Scientist: The target is Trafficking protein particle complex subunit 2-like protein from Chlorella desiccata, or possibly one domain of it: MMITSIAVVSPSNAPLYISIFNVPDDESLRLQALMHSSLDVLEERVAHGCRQGPNAPPDFFLGLLSISNGFKVYGAISNTKRRFLVATTDGVVREEDVKMVLAKIHTLYCDAASNPFYDPGMPLDSPQFAKEVKKVATMVQQQQPPLPQIKTAA

The starting design is a minibinder of 93 residues: SSSSSSSAAAAAASILVRISLRRLRKAMKKKNPSKFISKYYFKMLIDLLEKLGQEEAAKIANKNYRKAIEAMAKGKPVDFDADEIYEEFLKNQ

Where do they meet?

Colleague: The binder's first two helices lie against a helical stretch of the target that includes L29, R30, Q32, A33, H36, L39 and D40. They also reach target loops at A14, P15 and P123. All the structures and binding outcomes here come from computer prediction, and none is an experimental measurement.

Scientist: What does S5->P do to the starting design?

Colleague: Predicted binding is much weaker. S5, early in the binder's first helix, only grazes target D26. Proline grazes D26 and R30, and binder Y40 gains contact with target I18. These small shifts don't explain the drop, though losing the serine hydroxyl or stiffening the backbone may contribute.

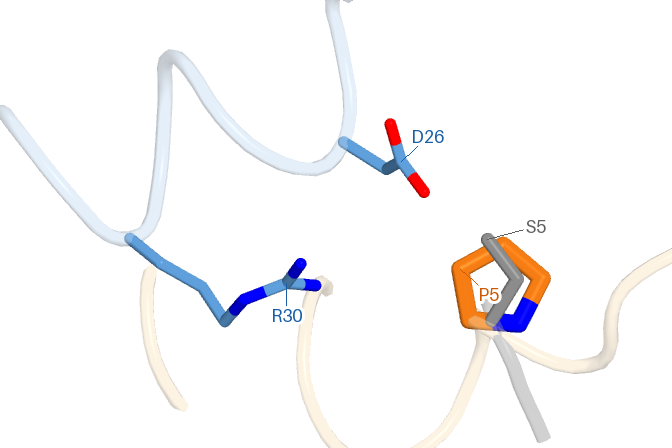
Binder S5->P is shown near target D26 and R30, with the old side chain gray, the new one orange and target residues blue. Throughout, dashed lines are the polar contacts of just the one model drawn; some don't hold up in repeat predictions, and the text doesn't count them.

Scientist: What about R23->Y, further along that helix?

Colleague: The predicted effect is strongly negative. Binder R23 hydrogen bonds to the side chain and backbone of target H36, lies against L39 and forms a salt bridge with D40. The tyrosine mutant has no reliable placement on the target. A rigid, neutral ring probably cannot replace arginine's reach and positive charge.

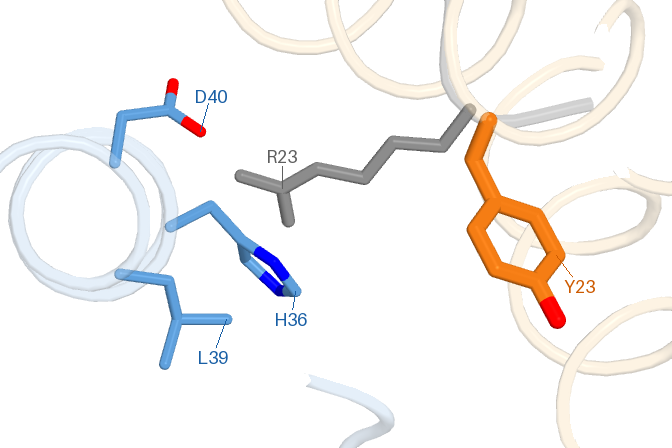
R23->Y is overlaid on the earlier design's pose, beside target H36, L39 and D40.

Scientist: And L16->P in the binder?

Colleague: That mutant is predicted to bind far more weakly. The leucine nestles among target L29, Q32, A33 and H36, and with proline the docking becomes uncertain. The likely cost is the loss of a well-fitted hydrophobic side chain, and proline may also bend the helix.

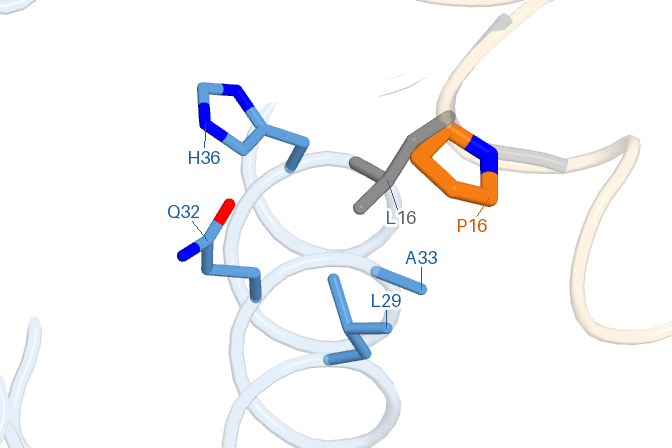
L16->P is placed on the earlier design's pose, among target L29, Q32, A33 and H36.

Scientist: How does F36->N fare, in the binder's second helix?

Colleague: It has a large negative predicted effect. The phenylalanine rests against target P123, whereas the asparagine mutant finds no dependable position. Proline rings pair well with aromatic faces, so a small polar amide presumably makes a poor substitute.

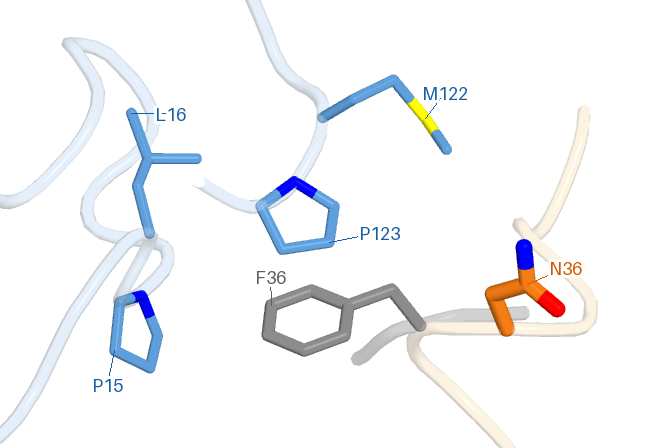
F36->N is superimposed on the earlier design's pose, with target P15, L16, M122 and P123.

Scientist: What happens with I15->T, in the first helix?

Colleague: Predicted binding is stronger, and this mutant becomes the running best. Isoleucine presses against target A33, while threonine only brushes A33 and S37. Binder Y41 also loses contact with target H36. The contacts offer no clear reason for the gain, but a smaller, more polar residue may suit the space beside that serine.

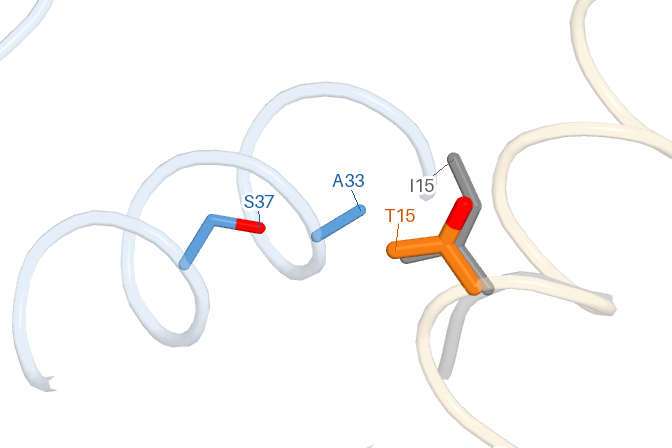
I15->T is shown next to target A33 and S37.

Scientist: Then T15->L, at the same position?

Colleague: The predicted effect is negative, so threonine stays. Leucine restores close contact with target A33, and the neighbors rearrange. Target H36 gains packing and a hydrogen bond from binder Y41, but loses its contact with binder L16 and its hydrogen bond with Y40. Binder R23 trades the backbone of target H36 for that of N13. Since isoleucine also trails threonine, extra hydrophobic bulk seems unhelpful here.

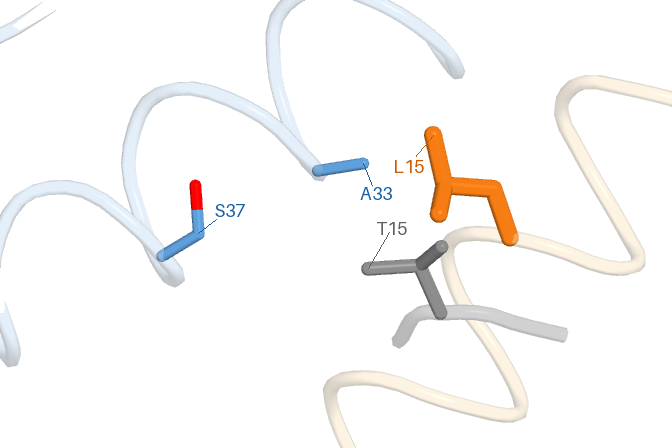
T15->L appears alongside target A33 and S37.

Scientist: What comes of Y40->F, in the second helix?

Colleague: Binding is predicted to be weaker than for the running best. Both rings lie against target P15 and H36, but only tyrosine hydrogen bonds to H36. The swap removes just the hydroxyl, which suggests that this bond is worth keeping.

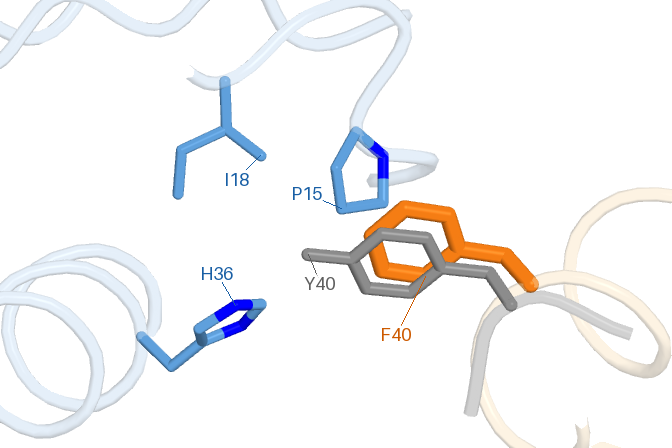
Y40->F is drawn with target P15, I18 and H36.

Scientist: And A12->L, in the first helix?

Colleague: Predicted binding becomes much weaker. Binder A12 sits against target L29 and R30, and the leucine mutant cannot be placed with confidence. The helices probably approach so closely here that a methyl group fits and a longer, branched side chain pushes them apart.

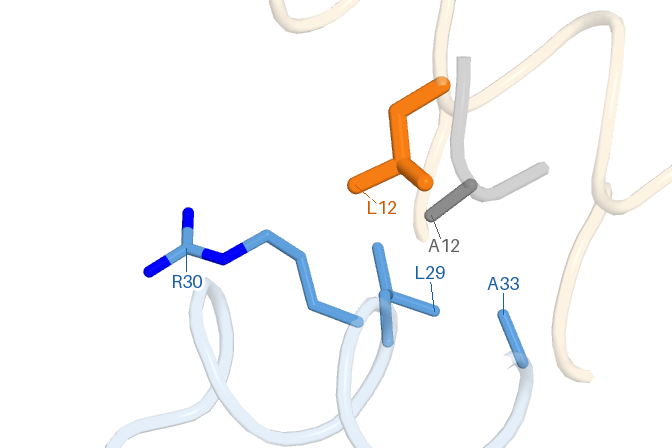
A12->L is shown by target L29, R30 and A33.

Scientist: What does I37->T do, in the second helix?

Colleague: Its predicted effect is positive, and it joins T15 in the running best. Threonine keeps isoleucine's contact with target A14 and adds a hydrogen bond to target S12. Binder Y41 now touches target N13 and H36 and hydrogen bonds to the N13 backbone. A small side chain with a hydroxyl appears to suit this partly polar loop, perhaps letting its neighbors settle closer.

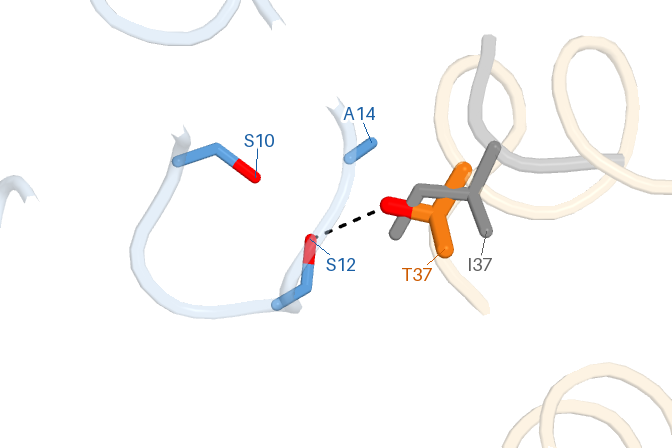
I37->T is shown facing target S10, S12 and A14.

Scientist: How about F36->Y?

Colleague: The mutant is far weaker in predicted binding. In the running best, binder F36 is surrounded by target A14, P15, L16 and P123, and tyrosine leaves the complex without a trustworthy arrangement. Its hydroxyl may lack room or a partner in that nonpolar pocket. Taken with asparagine, this points to a need for a wholly nonpolar side chain.

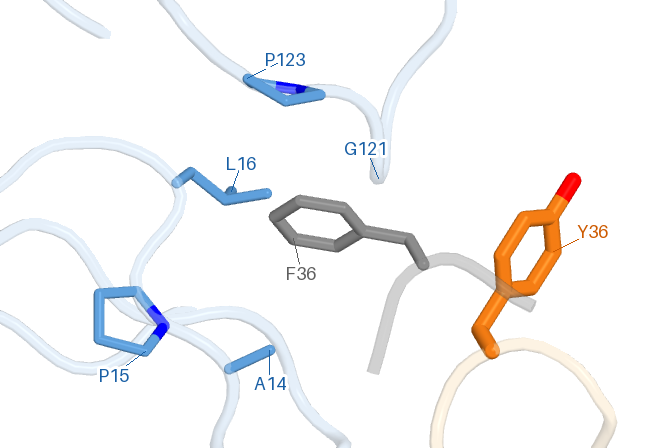
F36->Y is overlaid on the earlier design's pose, among target A14, P15, L16, G121 and P123.

Scientist: What is the result of R23->D?

Colleague: The predicted effect is heavily negative. Arginine's links to target H36, L39 and D40 give way to an unresolved docking. Aspartate is short and would bring a negative charge toward D40. Like tyrosine, it lacks the long, positive side chain this spot seems to need.

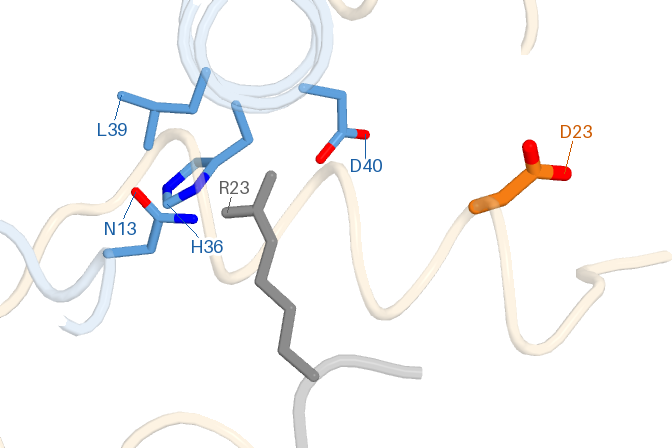
R23->D is laid over the earlier design's pose, near target N13, H36, L39 and D40.

Scientist: And L16->Y in the binder?

Colleague: Much weaker binding is predicted. Leucine fills the space between target L29, Q32, A33 and H36, while the tyrosine mutant has no convincing fit. The ring may be too long and rigid. With proline also faring badly, leucine's particular size and shape probably matter.

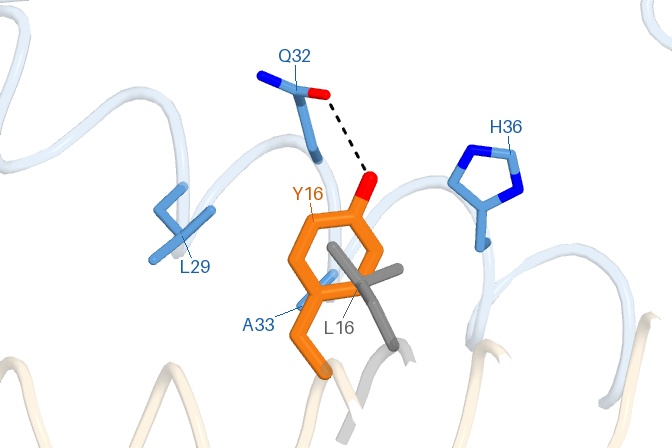
L16->Y is drawn amid target L29, Q32, A33 and H36.

Scientist: What if A9->L, A13->L and R23->H come together in the first helix?

Colleague: Together they make predicted binding far weaker. Both binder alanines lightly touch target L29, and R23 engages target H36, L39 and D40. The mutant's position on the target is uncertain. Histidine is shorter than arginine and mostly neutral, which fits the earlier results at 23, but the leucines could also crowd the interface. No single swap can be blamed.

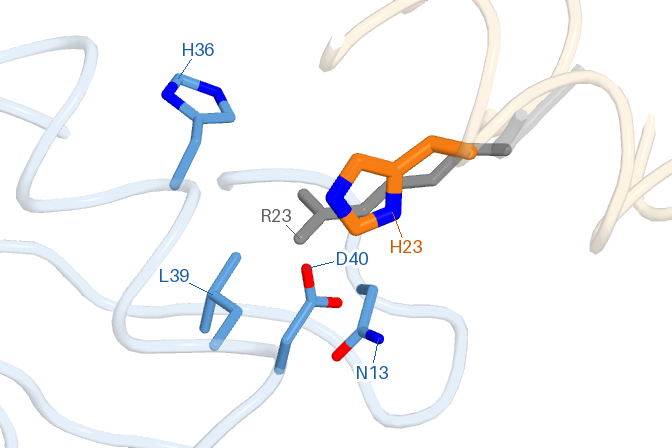
R23->H is shown with target N13, H36, L39 and D40.

Scientist: How does S5->A turn out?

Colleague: The predicted effect is large and negative. In the running best, binder S5 hydrogen bonds to target D26, and the alanine mutant lacks a reliable docking. Alanine and proline both remove the hydroxyl, so it may help position this end of the helix. That is tentative, since S5 only grazes D26 in the starting design.

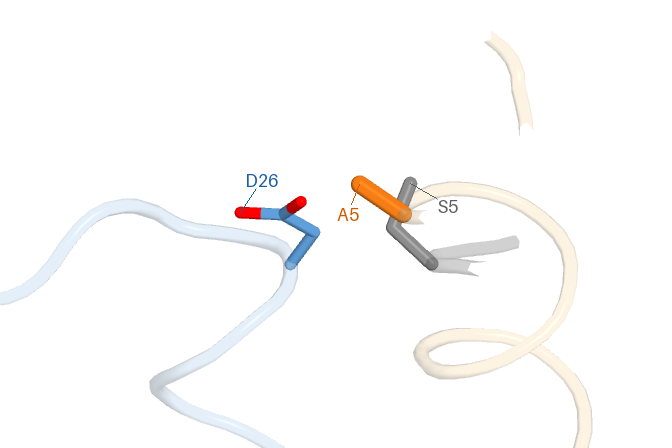
S5->A is shown beside target D26.

Scientist: And Y40->M?

Colleague: Predicted binding is far weaker. Tyrosine lies against target P15 and H36 and hydrogen bonds to the histidine, while methionine yields no credible placement. Phenylalanine keeps the ring and costs less, so the flat aromatic surface and the hydroxyl both seem to contribute.

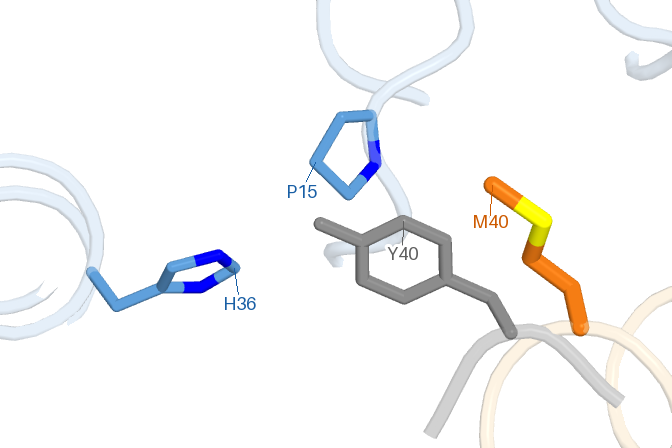
Y40->M is superimposed on the earlier design's pose, next to target P15 and H36.

Scientist: What about S34->D, K51->L and N62->E in one mutant?

Colleague: This combination is predicted to bind more strongly, and all three swaps enter the running best. In a binder loop, D34 sits against target S12, which the serine only skims. In the second helix, L51 brushes target L29, where the lysine has no steady contact by this stage. Position 62, in the third helix, has no lasting target contact with either residue.

Meanwhile, binder K26 loses a salt bridge with target E43, binder T37 loses its hydrogen bond to target S12, and binder Y41 no longer packs against target N13. Aspartate may suit the serine and leucine the nonpolar L29, but the contacts don't clearly explain the gain, and no swap can take the credit alone.

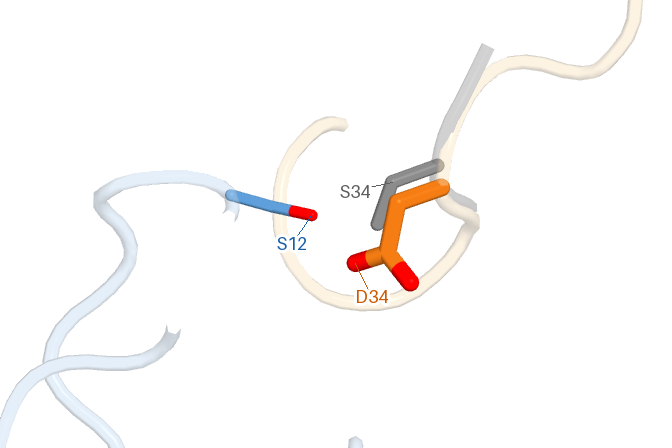
S34->D is drawn next to target S12.

Scientist: What does A13->S do, in the first helix?

Colleague: It has a negative predicted effect. Both alanine and serine just skim target L29, so the contacts don't account for it. Serine favors helices less and is more polar, either of which could matter beside a leucine.

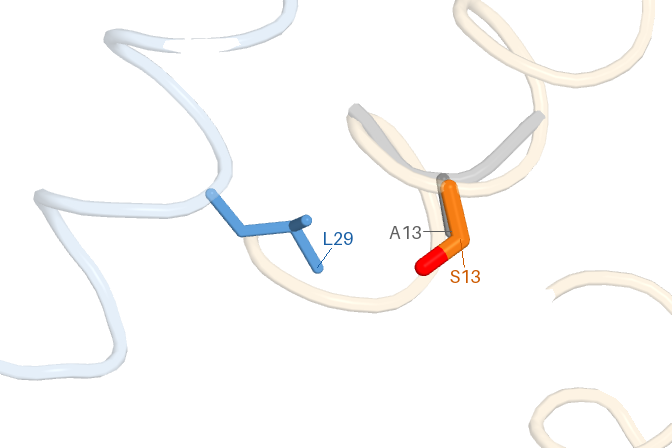
A13->S is shown near target L29.

Scientist: And A9->V, a turn earlier?

Colleague: Predicted binding is essentially unchanged, so the running best keeps alanine. Binder A9 grazes target L29, whereas valine leans against target D26. There seems to be room for it, but a nonpolar group probably gains little from a charged neighbor.

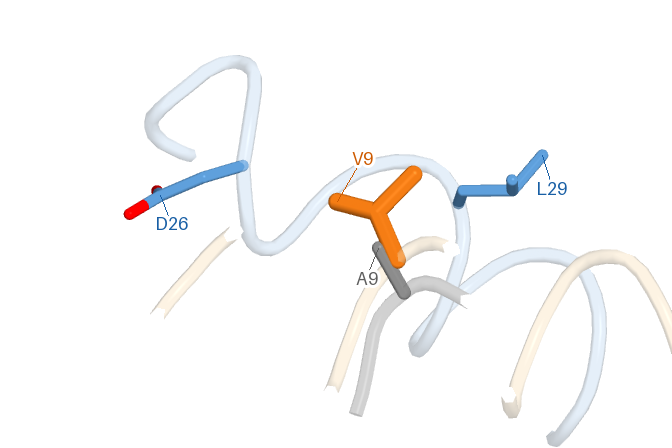
A9->V appears with target D26 and L29.

Scientist: Which design comes out best overall?

Colleague: The one carrying I15->T, I37->T, S34->D, K51->L and N62->E. Its predicted binding is much stronger than the starting design's, and its interface is modelled with confidence.

Its sequence is: SSSSSSSAAAAAASTLVRISLRRLRKAMKKKNPDKFTSKYYFKMLIDLLELLGQEEAAKIAEKNYRKAIEAMAKGKPVDFDADEIYEEFLKNQ

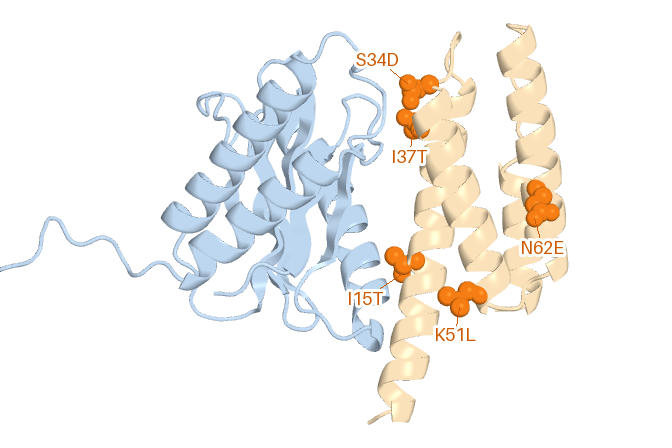
The whole final complex has the target in pale blue and the binder in pale orange, with side chains that differ from the start as orange spheres.

Scientist: So what does this target want from a binder?

Colleague: The predictions favor a close nonpolar fit along the target's helix, with a small alanine at binder 12 against L29 and R30 and a leucine at binder 16 between L29 and H36. They favor arginine at 23 to reach target H36 and D40, phenylalanine at 36 for the pocket by target P123, and tyrosine at 40 to offer target H36 both a ring and a hydroxyl. Binder I19, Y41 and M44 also surround H36, and binder R22 pairs with target D40, though no swap probes these.

Around that core, the predictions prefer serine at binder 5, alanine over serine at 13, and threonine over larger hydrophobic residues at 15 and 37. D34, L51 and E62 are supported only as a set. The changes to avoid are proline at 5 or 16, extra bulk at 12 or 16, polar groups at 36, and giving up the hydroxyl at 5, the positive charge at 23 or the tyrosine at 40.